Substitutions in a minibinder against a MaoC family dehydratase

The starting design was an 89-residue minibinder that laid one strand and two helices against a MaoC family dehydratase from Skermania sp. ID1734. Every structure and binding outcome here was computed, not measured.

Target: MIGSHHRYSDYYEVGREKIREYARAVQDAHPAHHREPLVAPLTFTSSFGMLAVVEFFVAQRIKVDFERILHTEQRFVYHRPLQVGDRLYCDVYFDAYREVGPSATIVVRAEITDVAGEPVQTITASLVKATGSR

Starting design: GKYYIPSYLKPGEVFVLNIKNGTPSGKGMTAEQLVEYVKFQWNELEENFDLSDEKLEEILAFFIKGLLKDITDEELKEAFKEVKKRKSQ

Predicted complex (target, then binder):
């Protein structure tokens, strides 16, 4: 798994209605997320990162016991703002696995790029799971 | 809002957001607002994968608790029930 890479099979479009739905769902009433020109809220792309990770597990037939894995930290690096109409691509990397006592830390990185291949966002998730004694 | 990115970045400049355990989360999601959030994420996942409701709930609980740190398992289970109820109507 460490050093594994998966490219999500499709693009993700930054849509007007998806921005509005997400802004309402996270309760961000700032006009920038509701009136033209629309600006996507922070963490908007977390859903795309989720899709890419799930596709990797399904495509590779990897069984994951999500109940034994804790999501401890997420880091979002924004290389540029999202624009309505952007077509995004996502590459997922499993960067690290490190045992610390009775647990393991896993680092998963999603690199989100535009149609020109330029970086848009990098999302890093730090996960902890139980090892050894279980 | 409080999650607003600057309108531009200079070459080589980036904006960074960290979400950690112990970082205060926004309080104030009503039960209805949580249902809407769960519904959003559920629809994203369901549109792309043929997974059982049990598997969808397992995955969503994992991802959602990583983003909304003050959500309890009980609150999330209630939101899943409501989303499933609305989908069967």
């Amino acid at each position: 798994m460490i050093g594994s890479h998966h490219r999500y099979s499709d693009y993700y479009e930054v849509g007007r209605e998806k921005i509005r739905e997400y802004a309402r769902a996270v309760q961000d009433a700032h006009p920038a997320h509701h009136r033209e020109p629309l600006v996507a809220p922070l963490t908007f792309t977390s859903s795309f990162g989720m899709l890419a990770v799930v596709e990797f597990f399904v495509a590779q037939r990897i069984k994951v016991d999500f109940e034994r894995i804790l999501h401890t930290e997420q880091r979002f690096v924004y290389h540029r703002p999202l624009q309505v109409g952007d077509r995004l691509y996502c590459d997922v990397y499993f960067d690290a696995y490190r045992e610390v006592g009775p647990s393991a830390t896993i680092v998963v990185r999603a690199e989100i790029t535009d149609v020109a291949g330029e970086p848009v966002q990098t999302i890093t998730a730090s996960l902890v799971k139980a090892t050894g004694s279980r | 809002g409080k999650y607003y990115i600057p309108s531009y970045l200079k070459p080589g400049e980036v904006f960074v957001l960290n979400i950690k355990n112990g970082t205060p989360s926004g309080k104030g999601m009503t039960a209805e607002q949580l249902v809407e959030y769960v519904k959003f994420q559920w629809n994203e996942l369901e549109e792309n994968f043929d997974l059982s409701d049990e598997k969808l709930e397992e995955i969503l609980a994992f991802f959602i608790k990583g983003l909304l740190k003050d959500i309890t398992d009980e609150e999330l289970k209630e939101a899943f029930k409501e989303v499933k109820k609305r989908k069967s109507q």

The binder's strand paired backbone to backbone with target Q74, F76 and Y78. Its first helix set Y37 and F40 against target Y22, and E44 against target K18. Its second helix brought I59, F62 and F63 onto a nonpolar surface that included target M50, V53, V54 and F66. Each variant was made from, and compared with, the best design so far, called the reference.

Engagement of the target by the K20->R/F40->R/L67->A variant was predicted to wane. Binder position 20 lost target E73, and the short A67 no longer reached target S46 or Q74. R40 gained a hydrogen bond to target S47 but gave up target K18, where a second positive charge may have been unwelcome. The starting design remained the reference.

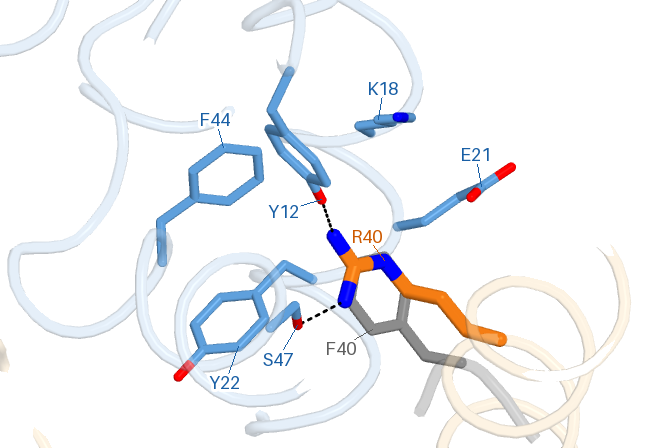
F40->R, with the old side chain in gray, the new one in orange and target residues, including K18, E21, Y22 and S47, in blue. Throughout, dashed lines are the polar contacts of just the one model drawn; the text goes by what most predictions agree on, which may be fewer bonds.

The binder with Q33->K/L45->S/F63->L was predicted to underperform the reference by a wide margin. Q33 had hydrogen-bonded to target Q27, while L45 and F63 had together covered target M50, V53 and V54. The variant could not be placed reliably, so thinner nonpolar cover was only a possible cause.

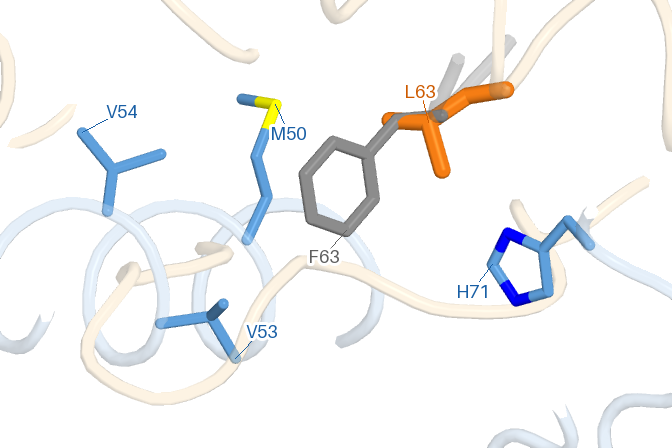
F63->L near target M50, V53 and V54, with the variant laid onto the reference pose.

With F15->Y/L67->D, the modeled complex seemed more tightly bound. Y15 stayed against target L42, but its backbone hydrogen bond moved from target Y78 to F76. D67 replaced leucine's packing with a hydrogen bond to target Q74, plausibly a better match for that polar spot, and binder I5 picked up target V26 and T43. Both substitutions were carried forward in the new reference.

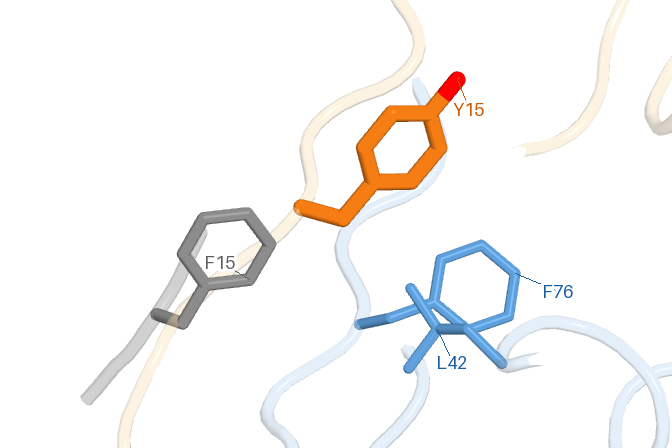
F15->Y near target L42 and F76, with the old binder laid onto the new pose.

Modeled next was K27->R/E44->Y/L45->K, which appeared to impair binding severely. No trustworthy pose emerged. K27 had made no lasting contact, but E44 had formed a salt bridge with target K18 and a hydrogen bond with target Y12. Removing that acid and putting a charge where L45 had met target M50 and V54 could both have hurt.

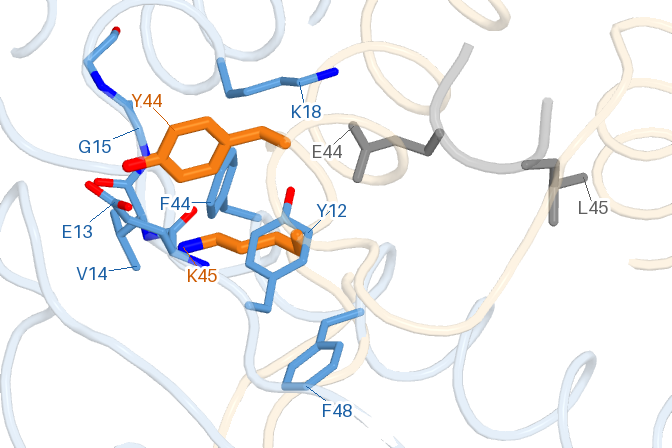
E44->Y/L45->K near target Y12, K18 and F48, with the variant laid onto the reference pose.

The takeaway for S7->K/Y37->D/F63->L was that predicted binding deteriorated. K7 found a salt bridge with target D28, but D37 only grazed target A25, where tyrosine had covered target Y22, A25 and V26. L63 kept target M50 without V53 or V54, and the pose shifted. The new charge pair apparently could not repay the loss of two aromatic rings.

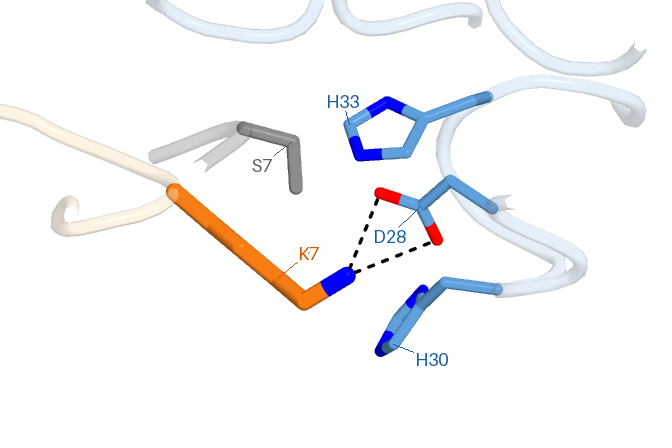
S7->K near target D28, H30 and H33, with the old binder laid onto the new pose.

Engagement of the target by the V16->E/N18->S/G22->L variant was predicted to intensify greatly. Valine had merely rested against target E73 and R75, whereas E16 formed a salt bridge with that arginine and reached target V77. L22 packed against target T43, where glycine had offered no side chain, and position 18 stayed marginal. The pose shifted, returning binder Y15 to target Y78. The charge pair and added packing were both plausible contributors, though neither was tested alone. This variant became the reference.

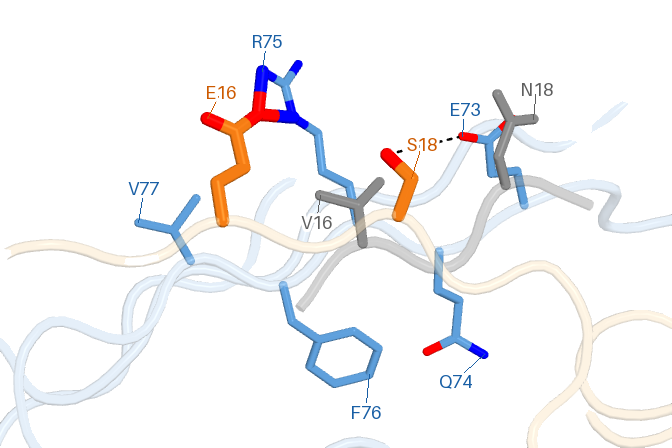
V16->E/N18->S near target E73, R75 and V77, with the old binder laid onto the new pose.

The binder with E13->D/F40->M was computed to fall far short of the reference. Position 13 remained peripheral, while M40 kept target E21, Y22 and A25 but lost K18. Binder Y15 and L17 also lost their backbone hydrogen bonds to the target, a loosening that the local changes did not readily explain.

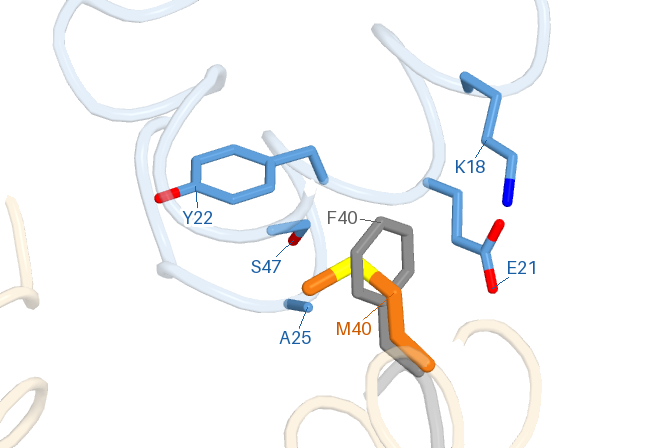
F40->M near target K18, E21, Y22 and A25.

With I19->T/F40->H, the predicted complex seemed much more loosely bound. T19 preserved the backbone bond to target Q74 but not isoleucine's packing against target T43 and F76. H40 hydrogen-bonded to target E21 while releasing K18 and A25. Both positions had become more polar, probably at the cost of useful nonpolar contact.

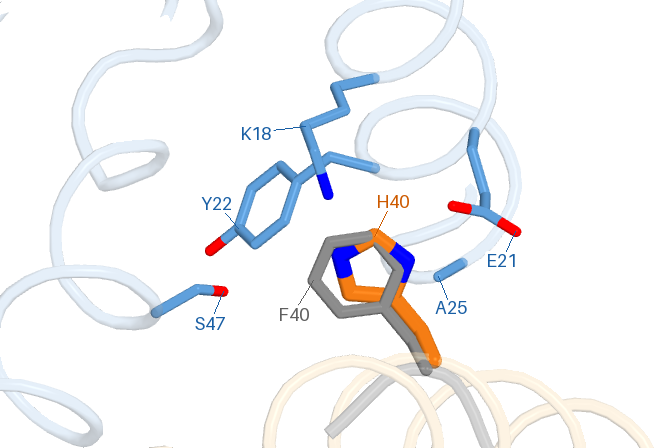
F40->H near target K18, E21, Y22 and A25.

When Y15->L/E36->N/D67->T was modeled, it appeared to weaken binding sharply. L15 retained tyrosine's contacts with target Y78. However, N36 and T67 lacked the hydrogen bonds that the acids had made to target Q27 and Q74, and binder E16 lost its salt bridge to target R75. These polar losses seemed the likelier cause.

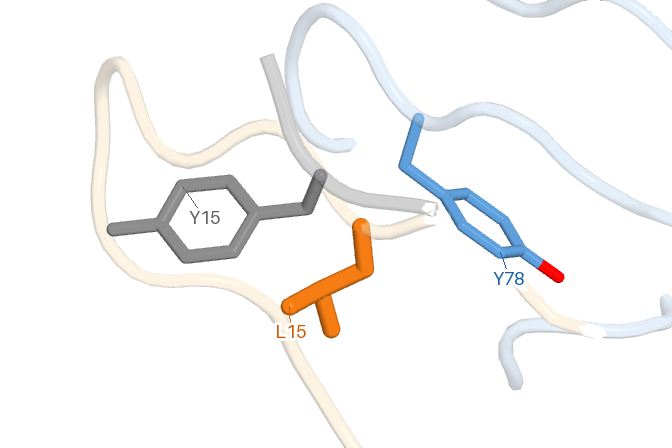
Y15->L near target Y78.

For I5->V/L22->I/L56->K, the upshot was that predicted binding deteriorated greatly. V5 settled against target L42, and position 56 still had no stable partner. I22, branched closer to the backbone than leucine, only brushed target T43. Binder P24 and D67 also lost their contacts with target D28 and Q74, respectively, though these changes only partly explained so large a drop.

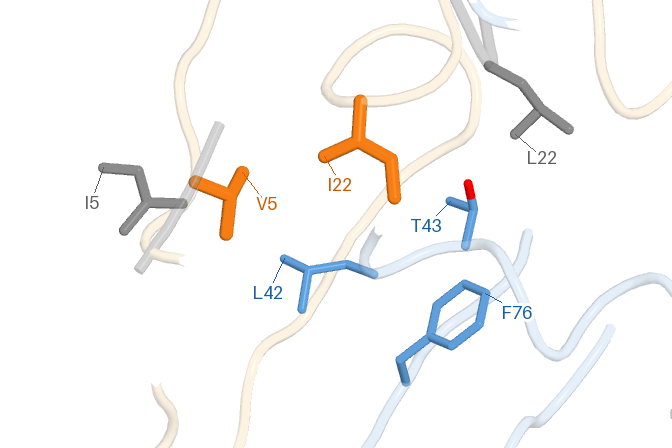
L22->I/I5->V near target L42, T43 and F76, with the old binder laid onto the new pose.

Engagement of the target by the I59->Y/F63->D variant waned steeply in the prediction, which yielded no dependable pose. I59 had lain against target V54 and F66, and F63 against target M50, V53 and V54. Burying a carboxylate there would probably be costly, and the larger tyrosine may have added crowding.

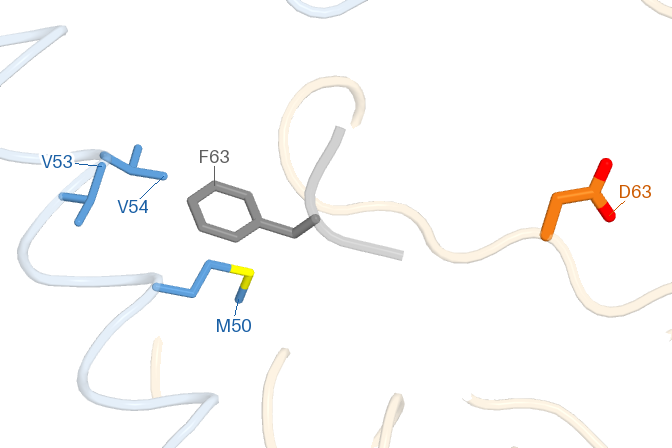
F63->D near target M50, V53 and V54, with the variant laid onto the reference pose.

The binder with E58->K/F63->L was predicted to trail far behind the reference. K58 left target F66 for a salt bridge with target E67, while L63 again held target M50 alone. Leucine preserved the nonpolar character but seemed too small to span the patch that the ring had covered.

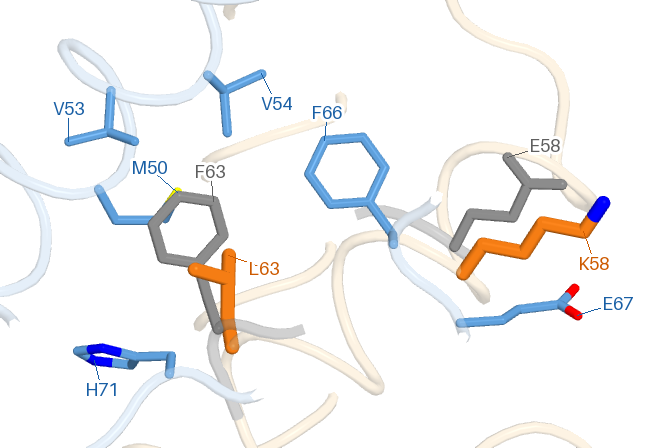
F63->L/E58->K near target M50, V53, V54, F66 and E67.

With E13->Y/F40->M/E47->Y, the modeled complex seemed far more loosely bound. Y13 only skimmed target Y78. M40 lost its contact with target K18, Y47 gave up the salt bridge to it, and binder E44 stopped packing against it. The converging losses suggested that this lysine was an important anchor.

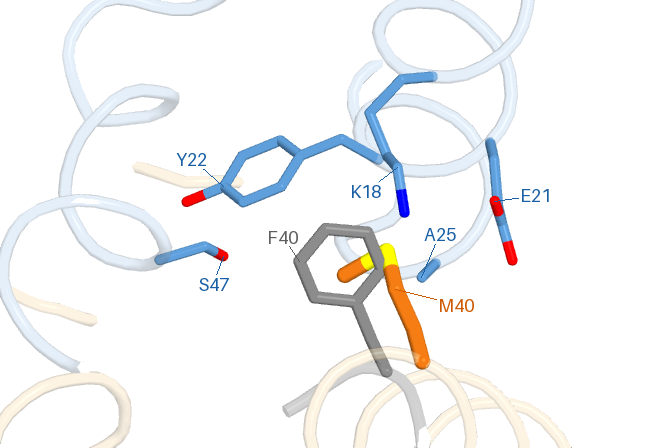
F40->M near target K18, E21, Y22 and A25.

The next model carried P24->L/E36->I/F63->I, which appeared to impair binding greatly. L24 lost proline's contact with target D28, I36 traded the hydrogen bond to target Q27 for packing against A25, and I63 reached only target M50. The pose shifted, and binder G12 replaced Y15 as the backbone partner of target Y78. No single cause could be separated out.

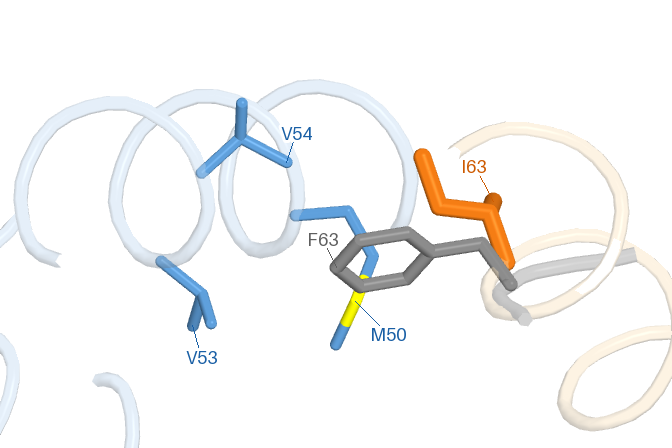
F63->I near target M50, V53 and V54.

The result for L9->A/Y15->E was a large deterioration in predicted binding. Both original residues had leaned on target Y78, and L9 also on target P81, but neither replacement kept a stable contact. The pose shifted and binder E16 parted from target R75, suggesting that nonpolar bulk here helped hold the strand in place.

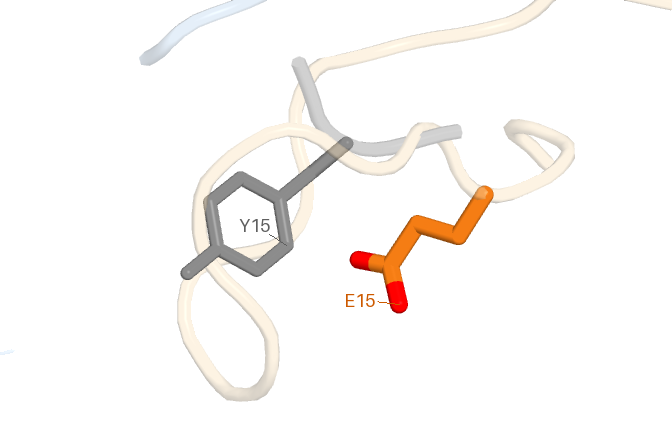
Y15->E, with the old binder laid onto the new pose and no target residue close enough to draw.

Engagement of the target by the Y15->E/E16->R/Q33->Y variant was predicted to decline. E15 lost target Y78, and R16 lost the salt bridge with target R75, which it would be expected to repel. Y33 still touched target Q27, but without a hydrogen bond. Binder I19 also lost its backbone bond to target Q74, and the reference stood.

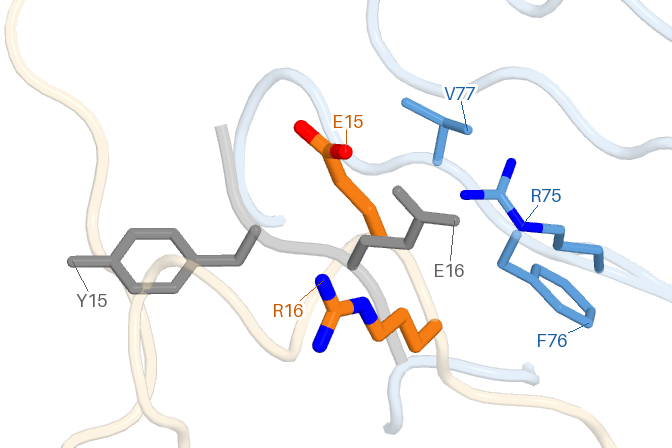
E16->R/Y15->E near target R75, F76 and V77, with the old binder laid onto the new pose.

The best design overall carried F15->Y/V16->E/N18->S/G22->L/L67->D. Its interface was modeled with confidence, and it was predicted to bind far better than the start.

Final design: GKYYIPSYLKPGEVYELSIKNLTPSGKGMTAEQLVEYVKFQWNELEENFDLSDEKLEEILAFFIKGDLKDITDEELKEAFKEVKKRKSQ

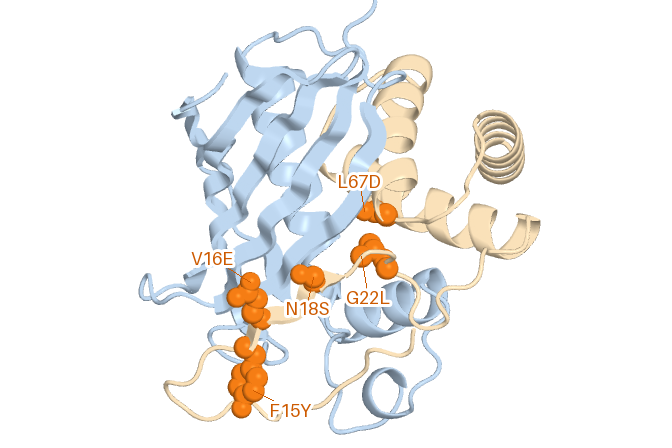
The final complex, with the target in pale blue, the binder in pale orange and the side chains that differ from the start as orange spheres.

The predictions favored a binder strand paired with target Q74, F76 and Y78, supported by bulky side chains at binder positions 9, 15 and 19. They also favored an acid at 16 facing target R75, leucine at 22 against target T43, and aspartate at 67 bonding to target Q74. On the helices, they preferred phenylalanine at 40 and acids at 44 and 47 around target K18, hydrogen-bonding side chains at 33 and 36 for target Q27, and tyrosine at 37. The target's nonpolar patch at M50, V53 and V54 was best served by binder L45, I59 and F63.

Because substitutions always came in groups, these preferences remained inferences. Still, every variant that replaced binder F40 or F63 fared worse in the predictions, even with another nonpolar residue there. The models also argued against charge at binder positions 15, 45 and 63, arginine at 16, and giving up aromatic packing even when a new salt bridge formed elsewhere.